# A nanobody against the mannitol EIIA domain

The target is the EIIA type-2 domain of the Escherichia coli PTS system mannitol-specific EIICBA component.

Target sequence: FKLGAENIFLGRKAATKEEAIRFAGEQLVKGGYVEPEYVQAMLDREKLTPTYLGESIAVPHGTVEAKDRVLKTGVVFCQYPEGVRFGEEEDDIARLVIGIAARNNEHIQVITSLTNALDDESVIERLAHTTSVDEVLELLAGR

Starting nanobody, numbered sequentially along its chain: QVQLQESGGGLVQAGGSLRLSCTTSGFFRSIKDISWFRQAPGEEREFVGAINRPDGRTDYADSVKGRFTISRDNAKNTFYLQMNSLKTEDTAVYYCAALLIFSEGPPTSEDGDYWGQGTQVTVSS

This is the structural model for those sequences.
């Protein structure tokens, strides 16, 4: 997948994970990645099990039933410096909320690229605090 | 792509202990759950237990609760099934399976995204 500056949203605040998920879904719609119904599908998917991966990262995405609502593969990178609770424990706090739209065969490729890029805790800390979109692009391209 | 390989199976006397390993390659952080299943000849595959990779919570089938323990070693991308107080009815091929973060099913489901090839455990009386 490709990440451009138009898919990066820094300095965001949200009181609930639902607000963060809705924002990510709306940006996926605006970017032409998904149909509008996908936003609710992302909220529905989160109800099944949290999409929190640990280490301040959450990856909201839609239900399997909504796969035909994905028009093209892409992500939106949303930074929440103050955090948003995304897990069942109080300290399951996401500062990086990455909304994912993937066509069938590409969802494995998307998650592999994300997890490889975010394997370094120092990279995660910089991404959680940076005010520079160029730095986000540089860090994620550095792999 | 995720690949899983079980090891540590073998022959053990009843009352003994054995530790199985499930080594993962690729996608470790994308794993939501690792589950252990077992299948004796002529029987259906049976859920044994599972661990949630992000938070470490475990769940066990009633038949093994208190005797089996699942753990993880994130540095080695490896999950373990410690089997204590083994009984002859624990004889089976043991499989590990992974559910990725995109999976909507519970860890008890046989709909795992990736499966190992299995390792034989034989408990003699």

All structures and binding effects here are computed predictions, not measurements.

## Across the three loops

Binder S30 rests against target I111 and binder P54 against target L53, while binder R57 forms salt bridges with target E88 and E89. How do S30N, P54Y and R57N together affect the predicted favourability of binding?

It falls steeply, and the starting design remains the parent. No reliable pose emerges, so lost charge pairing and crowding by tyrosine are only possible explanations.

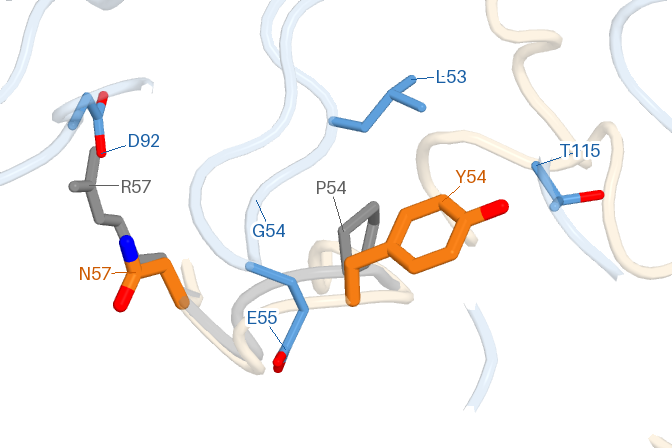
P54Y and R57N, with the old binder overlaid on the new pose, old side chains gray, new ones orange, and target L53, G54 and E55 blue. Only one of the repeated predictions is pictured each time, with dashes for its possible hydrogen bonds; some don't hold up in repeat predictions, and the text doesn't count them.

Binder F27 touches target T112, binder L100 grazes target I108, and binder I101 nestles among target T51, L53, V59 and I111. Do F27V, L100M and I101D give the target a stronger partner?

No, a far weaker one is predicted, and the parent stays. The pose is uncertain. Putting aspartate into a largely nonpolar pocket is a plausible cause, though the trial does not isolate it.

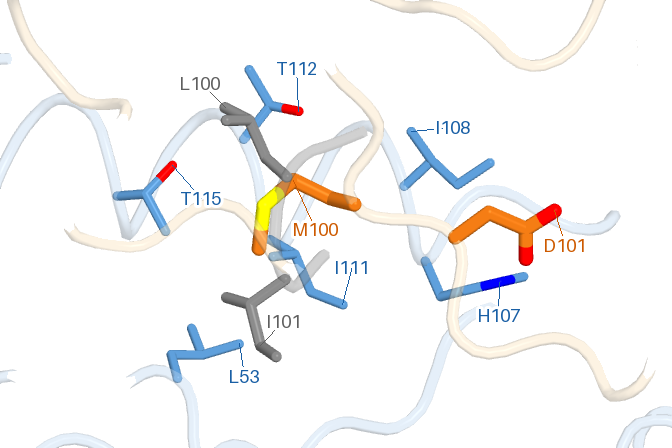
I101D and L100M near target L53, I108 and I111, with the old binder overlaid on the new pose.

## CDR1 beside target I111

Binder S30 sets a small polar side chain against target I111. Does S30V raise, lower or preserve binding?

It roughly preserves predicted binding and is not kept. Valine still meets target I111. Elsewhere, binder F102 gains target I108, while binder R29 loses a hydrogen bond to the backbone of target D119.

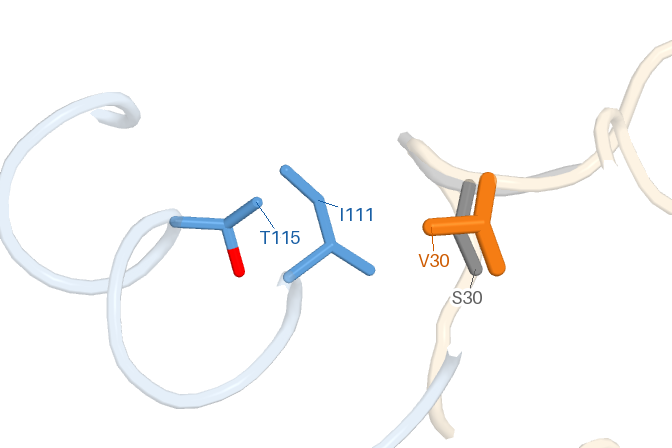
S30V beside target I111 and T115.

S30I replaces the same serine beside target I111 with isoleucine. Is binding up, down or flat?

Slightly up in the prediction, and this design becomes the parent. The contacts change much as with valine, and binder R29 also reaches target L53. Isoleucine's extra carbon may fit this nonpolar surface a little better.

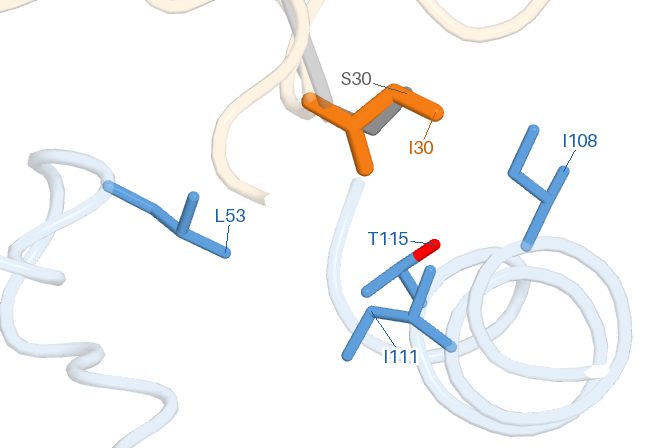
S30I with target L53, I108, I111 and T115.

## Around the tip of CDR3

Binder R57 pairs with target E88 and E89, binder L100 touches target I108, and binder F102 lies against target H61, I100, H107, I108 and I111. What do R57K, L100I and F102N do to the computed favourability of binding?

It goes down, so the parent stands. Lysine keeps both salt bridges and isoleucine keeps target I108, but asparagine retains only the two histidines. Losing the ring's contact with three target isoleucines is the likeliest cost among these mutations.

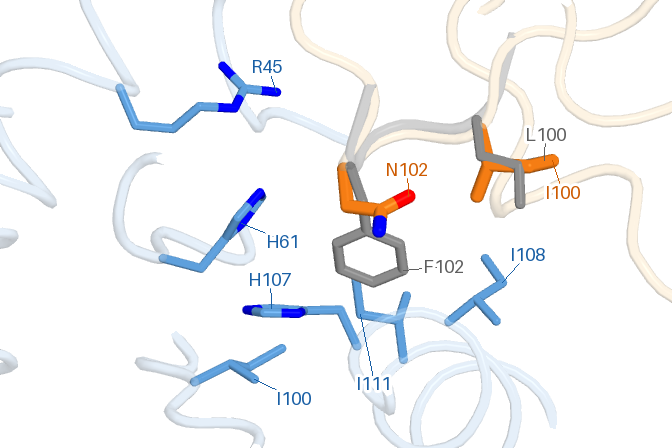
F102N and L100I with target H61, I100, H107, I108 and I111.

Binder E104 lies along target R45, L48, T63 and V64, hydrogen bonding to the backbone of V64. Does E104V make a stronger partner than the parent?

No, the model expects a weaker one, and it is dropped. Valine reaches only target R45 and L48. Its shorter reach and inability to accept the hydrogen bond probably explain the loss.

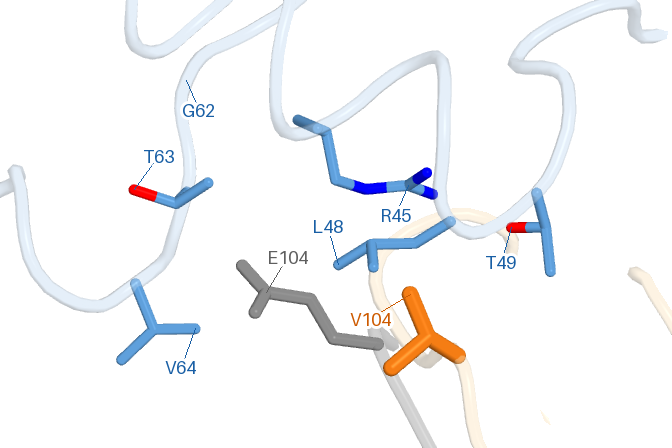
E104V with target R45, L48, T63 and V64.

## Charged side chains in CDR1 and CDR3

Binder R29 forms salt bridges with target E55 and D119, hydrogen bonds to the backbone of target L118, and touches target L53, I57 and T115. Does R29S strengthen, weaken or preserve binding?

Predicted binding is about preserved, and the parent is retained. Serine makes just a hydrogen bond to target D119. Arginine's contacts may barely repay the cost of shedding water and ordering a long side chain.

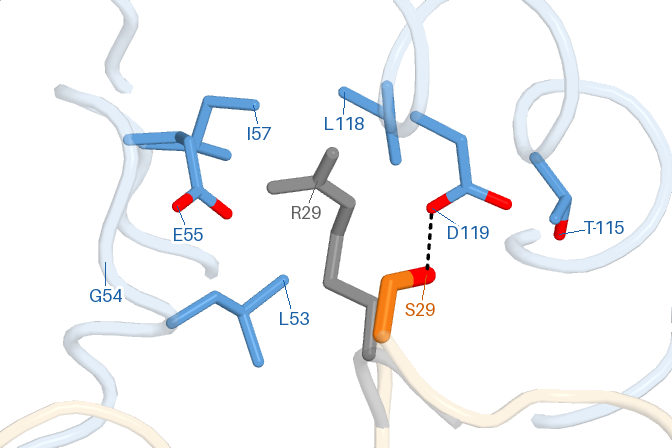
R29S with target L53, E55, L118 and D119.

Binder K32 only brushes target T49. Up, down or flat: where does binding go after K32S?

Probably down, by the prediction, so lysine stays. Serine has no lasting target contact, binder R29 loses target L53, and binder D55 comes near the like-charged target E88. These indirect shifts may matter, since the faint original contact explains little.

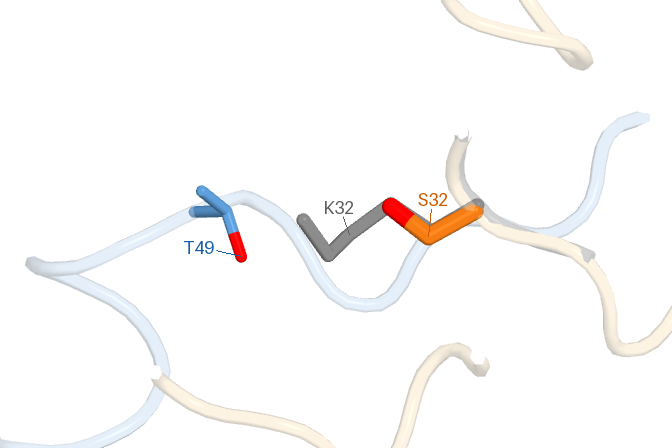
K32S near target T49.

E104S puts a small polar residue where the binder's glutamate spans target R45, L48, T63 and V64. How does the modelled favourability of binding respond?

It declines, and the parent keeps glutamate. Serine merely skims target R45, L48 and V64, without the backbone hydrogen bond. Together with E104V, this suggests that the site needs both length and a hydrogen bond acceptor.

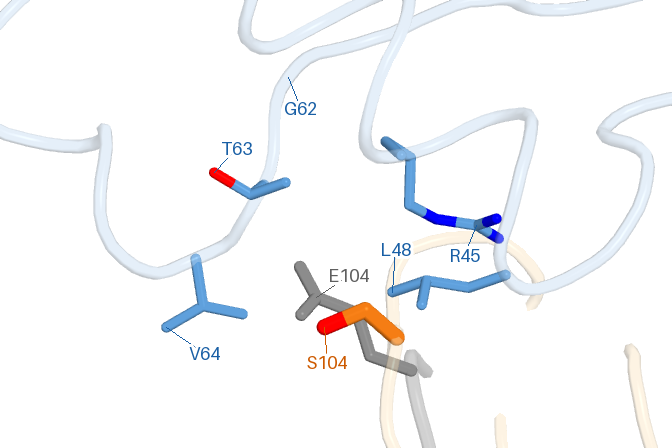
E104S with target R45, L48, T63 and V64.

R29L removes the binder charge that pairs with target E55 and D119. Does the target gain a stronger partner?

No, a roughly equivalent one is predicted, and the parent is unchanged. Leucine rests on target L53 and E55. As with serine, the salt bridges appear dispensable.

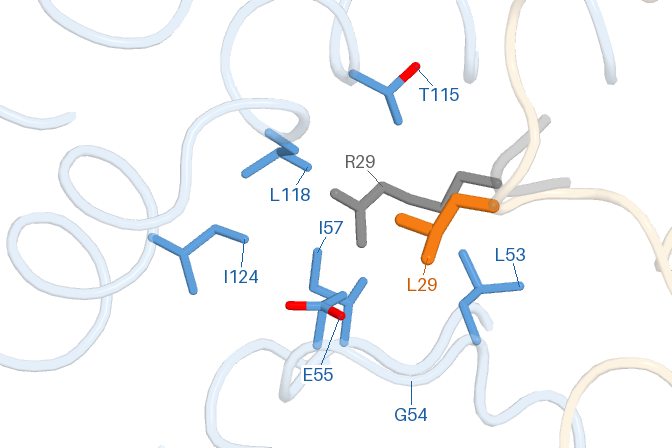
R29L with target L53, E55, I57 and T115.

## The surface around target L53

Binder F27 touches target T112, binder I30 touches target I111, and binder I101 sits among target T51, L53 and V59. Do F27S, I30L and I101T raise, lower or preserve binding?

They lower predicted binding greatly and are discarded. The model cannot place the binder with confidence. Making two hydrophobic contact residues more polar could be responsible, but no single mutation can be blamed.

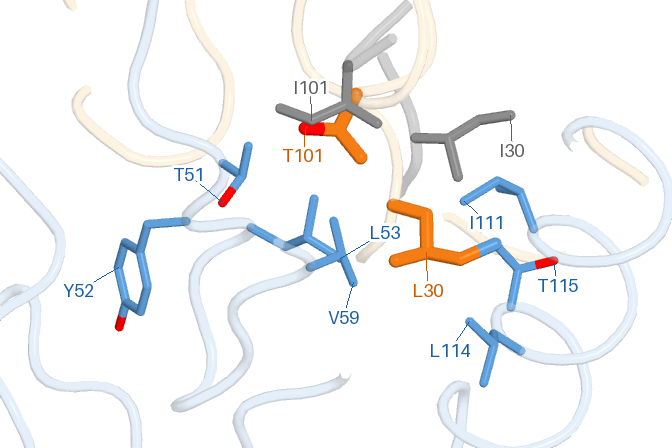
I101T and I30L near target T51, L53, V59 and I111, with the old binder overlaid on the new pose.

Binder P54 leans on target L53. Is binding up, down or flat after P54V?

Up, as computed, and P54V joins S30I in the parent. Valine keeps target L53 and adds target Y52, although binder F102 loses target I108. A compact branched side chain probably covers this patch better, and removing proline may also relax the loop.

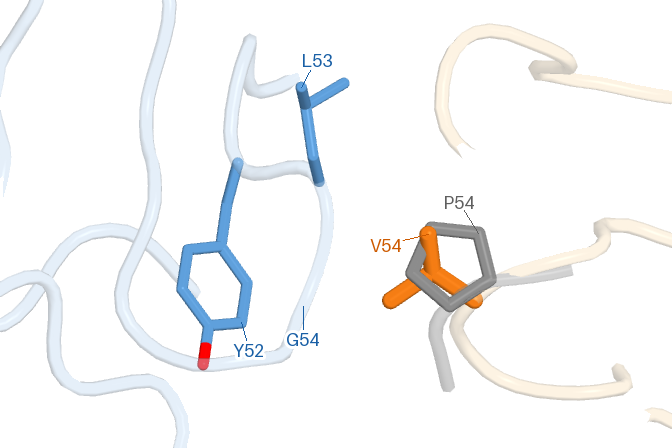
P54V with target Y52, L53 and G54.

## CDR1 and CDR3 together

Binder R29 now contacts target E55, L118 and D119, and binder L100 touches target I108. Binder I101 meets target T51, L53 and V59, with its backbone hydrogen bonded to target R45. How do R29L, L100D and I101V affect the predicted favourability of binding?

It is essentially unaffected, and the parent stays. Leucine touches target L53, while aspartate finds no steady partner. Valine keeps isoleucine's contacts and adds a backbone hydrogen bond to target H61. The mutations may each be mild, or their effects may cancel.

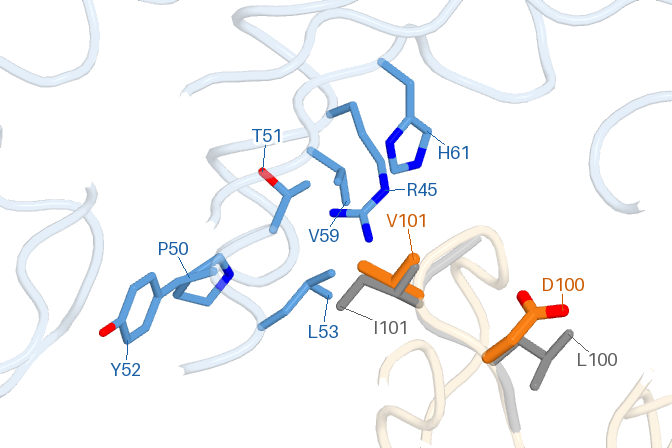
I101V and L100D with target R45, T51, L53, V59 and H61.

Binder K32 grazes target T49, binder L100 meets target I108, and binder I101 fills the pocket by target L53. Do K32R, L100D and I101V make a stronger partner?

Yes, a stronger one is predicted, and all three enter the parent. Arginine settles against target T49, aspartate touches target I108, and valine keeps the pocket contacts. Binder F27 trades target T112 for L118 and D119, and binder F102 regains target I108. K32R may contribute, but this design also differs from the previous trial in retaining binder R29, so the credit cannot be assigned.

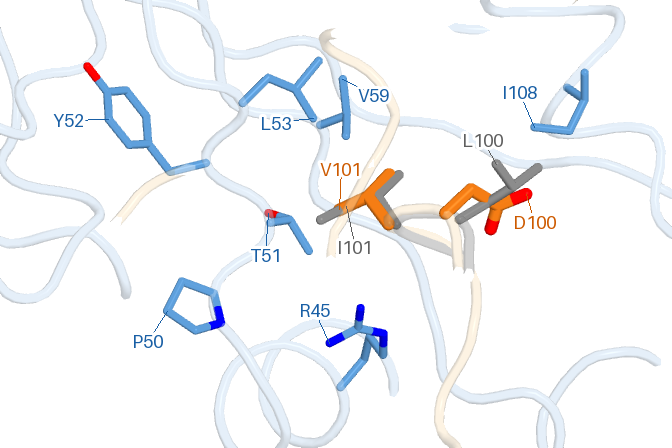
I101V and L100D with target R45, T51, L53, V59 and I108.

## CDR1 near target E55 and D119

Binder F28 and D111 make no lasting target contact, while binder R29 pairs with target E55 and D119. Do F28Y, R29L and D111N raise, lower or preserve binding?

They about preserve modelled binding and are not adopted. Tyrosine and asparagine remain unengaged, and leucine touches target E55. Binder F27 leaves target L118 and D119, while it and binder F102 gain target I111, perhaps an even exchange.

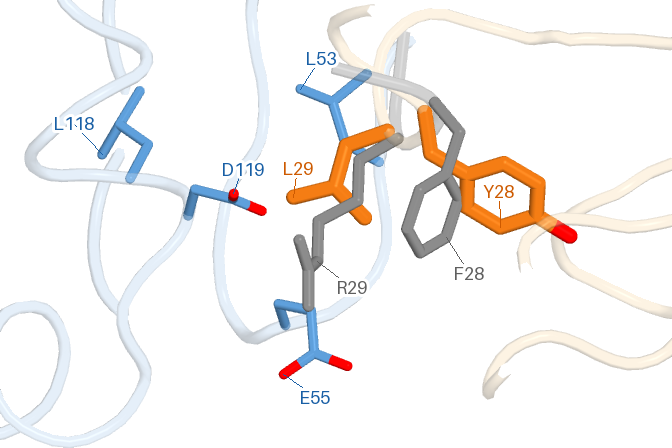
R29L and F28Y with target L53, E55, L118 and D119.

R29Y puts an aromatic ring in place of the binder arginine that bridges target E55 and D119. Does binding go up, go down or stay flat?

Down, in the prediction, so arginine stays. Tyrosine touches target E55, and binder F27 loses target L118 and D119. The preceding trial tolerates similar changes, so the contacts do not explain this result. The rigid ring may be harder to accommodate than serine, leucine or flexible arginine.

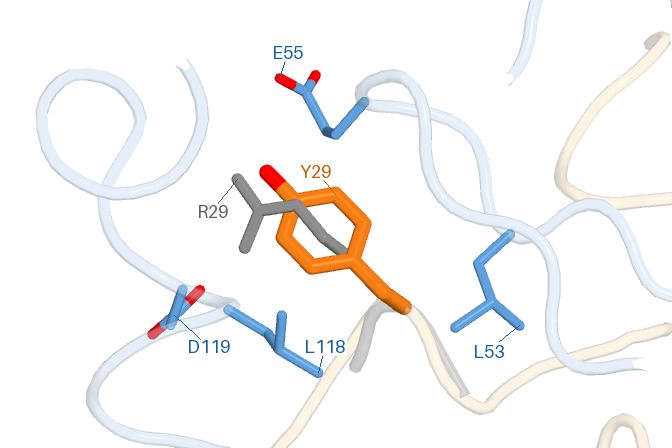
R29Y with target L53, E55, L118 and D119.

## The whole interface

The best design carries S30I, K32R, P54V, L100D and I101V. It has a confidently modelled interface and is predicted to bind far better than the starting nanobody.

Final sequence: QVQLQESGGGLVQAGGSLRLSCTTSGFFRIIRDISWFRQAPGEEREFVGAINRVDGRTDYADSVKGRFTISRDNAKNTFYLQMNSLKTEDTAVYYCAALDVFSEGPPTSEDGDYWGQGTQVTVSS

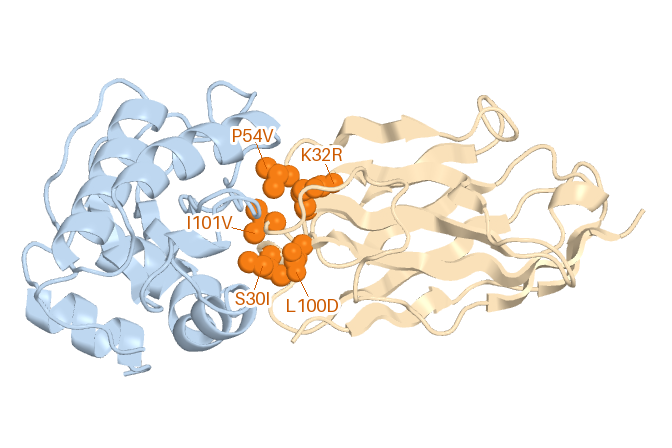
The final complex, with the target pale blue, the binder pale orange, and side chains that differ from the start as orange spheres.

The predictions favor an interface carried by CDR3. Binder position 101 suits valine or isoleucine against target T51, L53 and V59. Binder position 102 suits phenylalanine among target H61, I100, H107 and I108, and binder position 104 suits glutamate, which reaches the backbone of target V64. Branched hydrophobic residues add support, with binder V54 on target Y52 and L53 and, more modestly, binder I30 on target I111.

The favored design also has binder F27 against target T115, L118 and D119, binder R32 on target T49, and binder R57 beside target E88, though their separate contributions are untested. Binder position 29 accepts arginine, serine or leucine.

The predictions argue against short side chains at binder position 104, tyrosine at 29 and probably serine at 32. Polar replacements at binder positions 101 and 102 also look unfavourable, although that evidence comes only from combined mutations.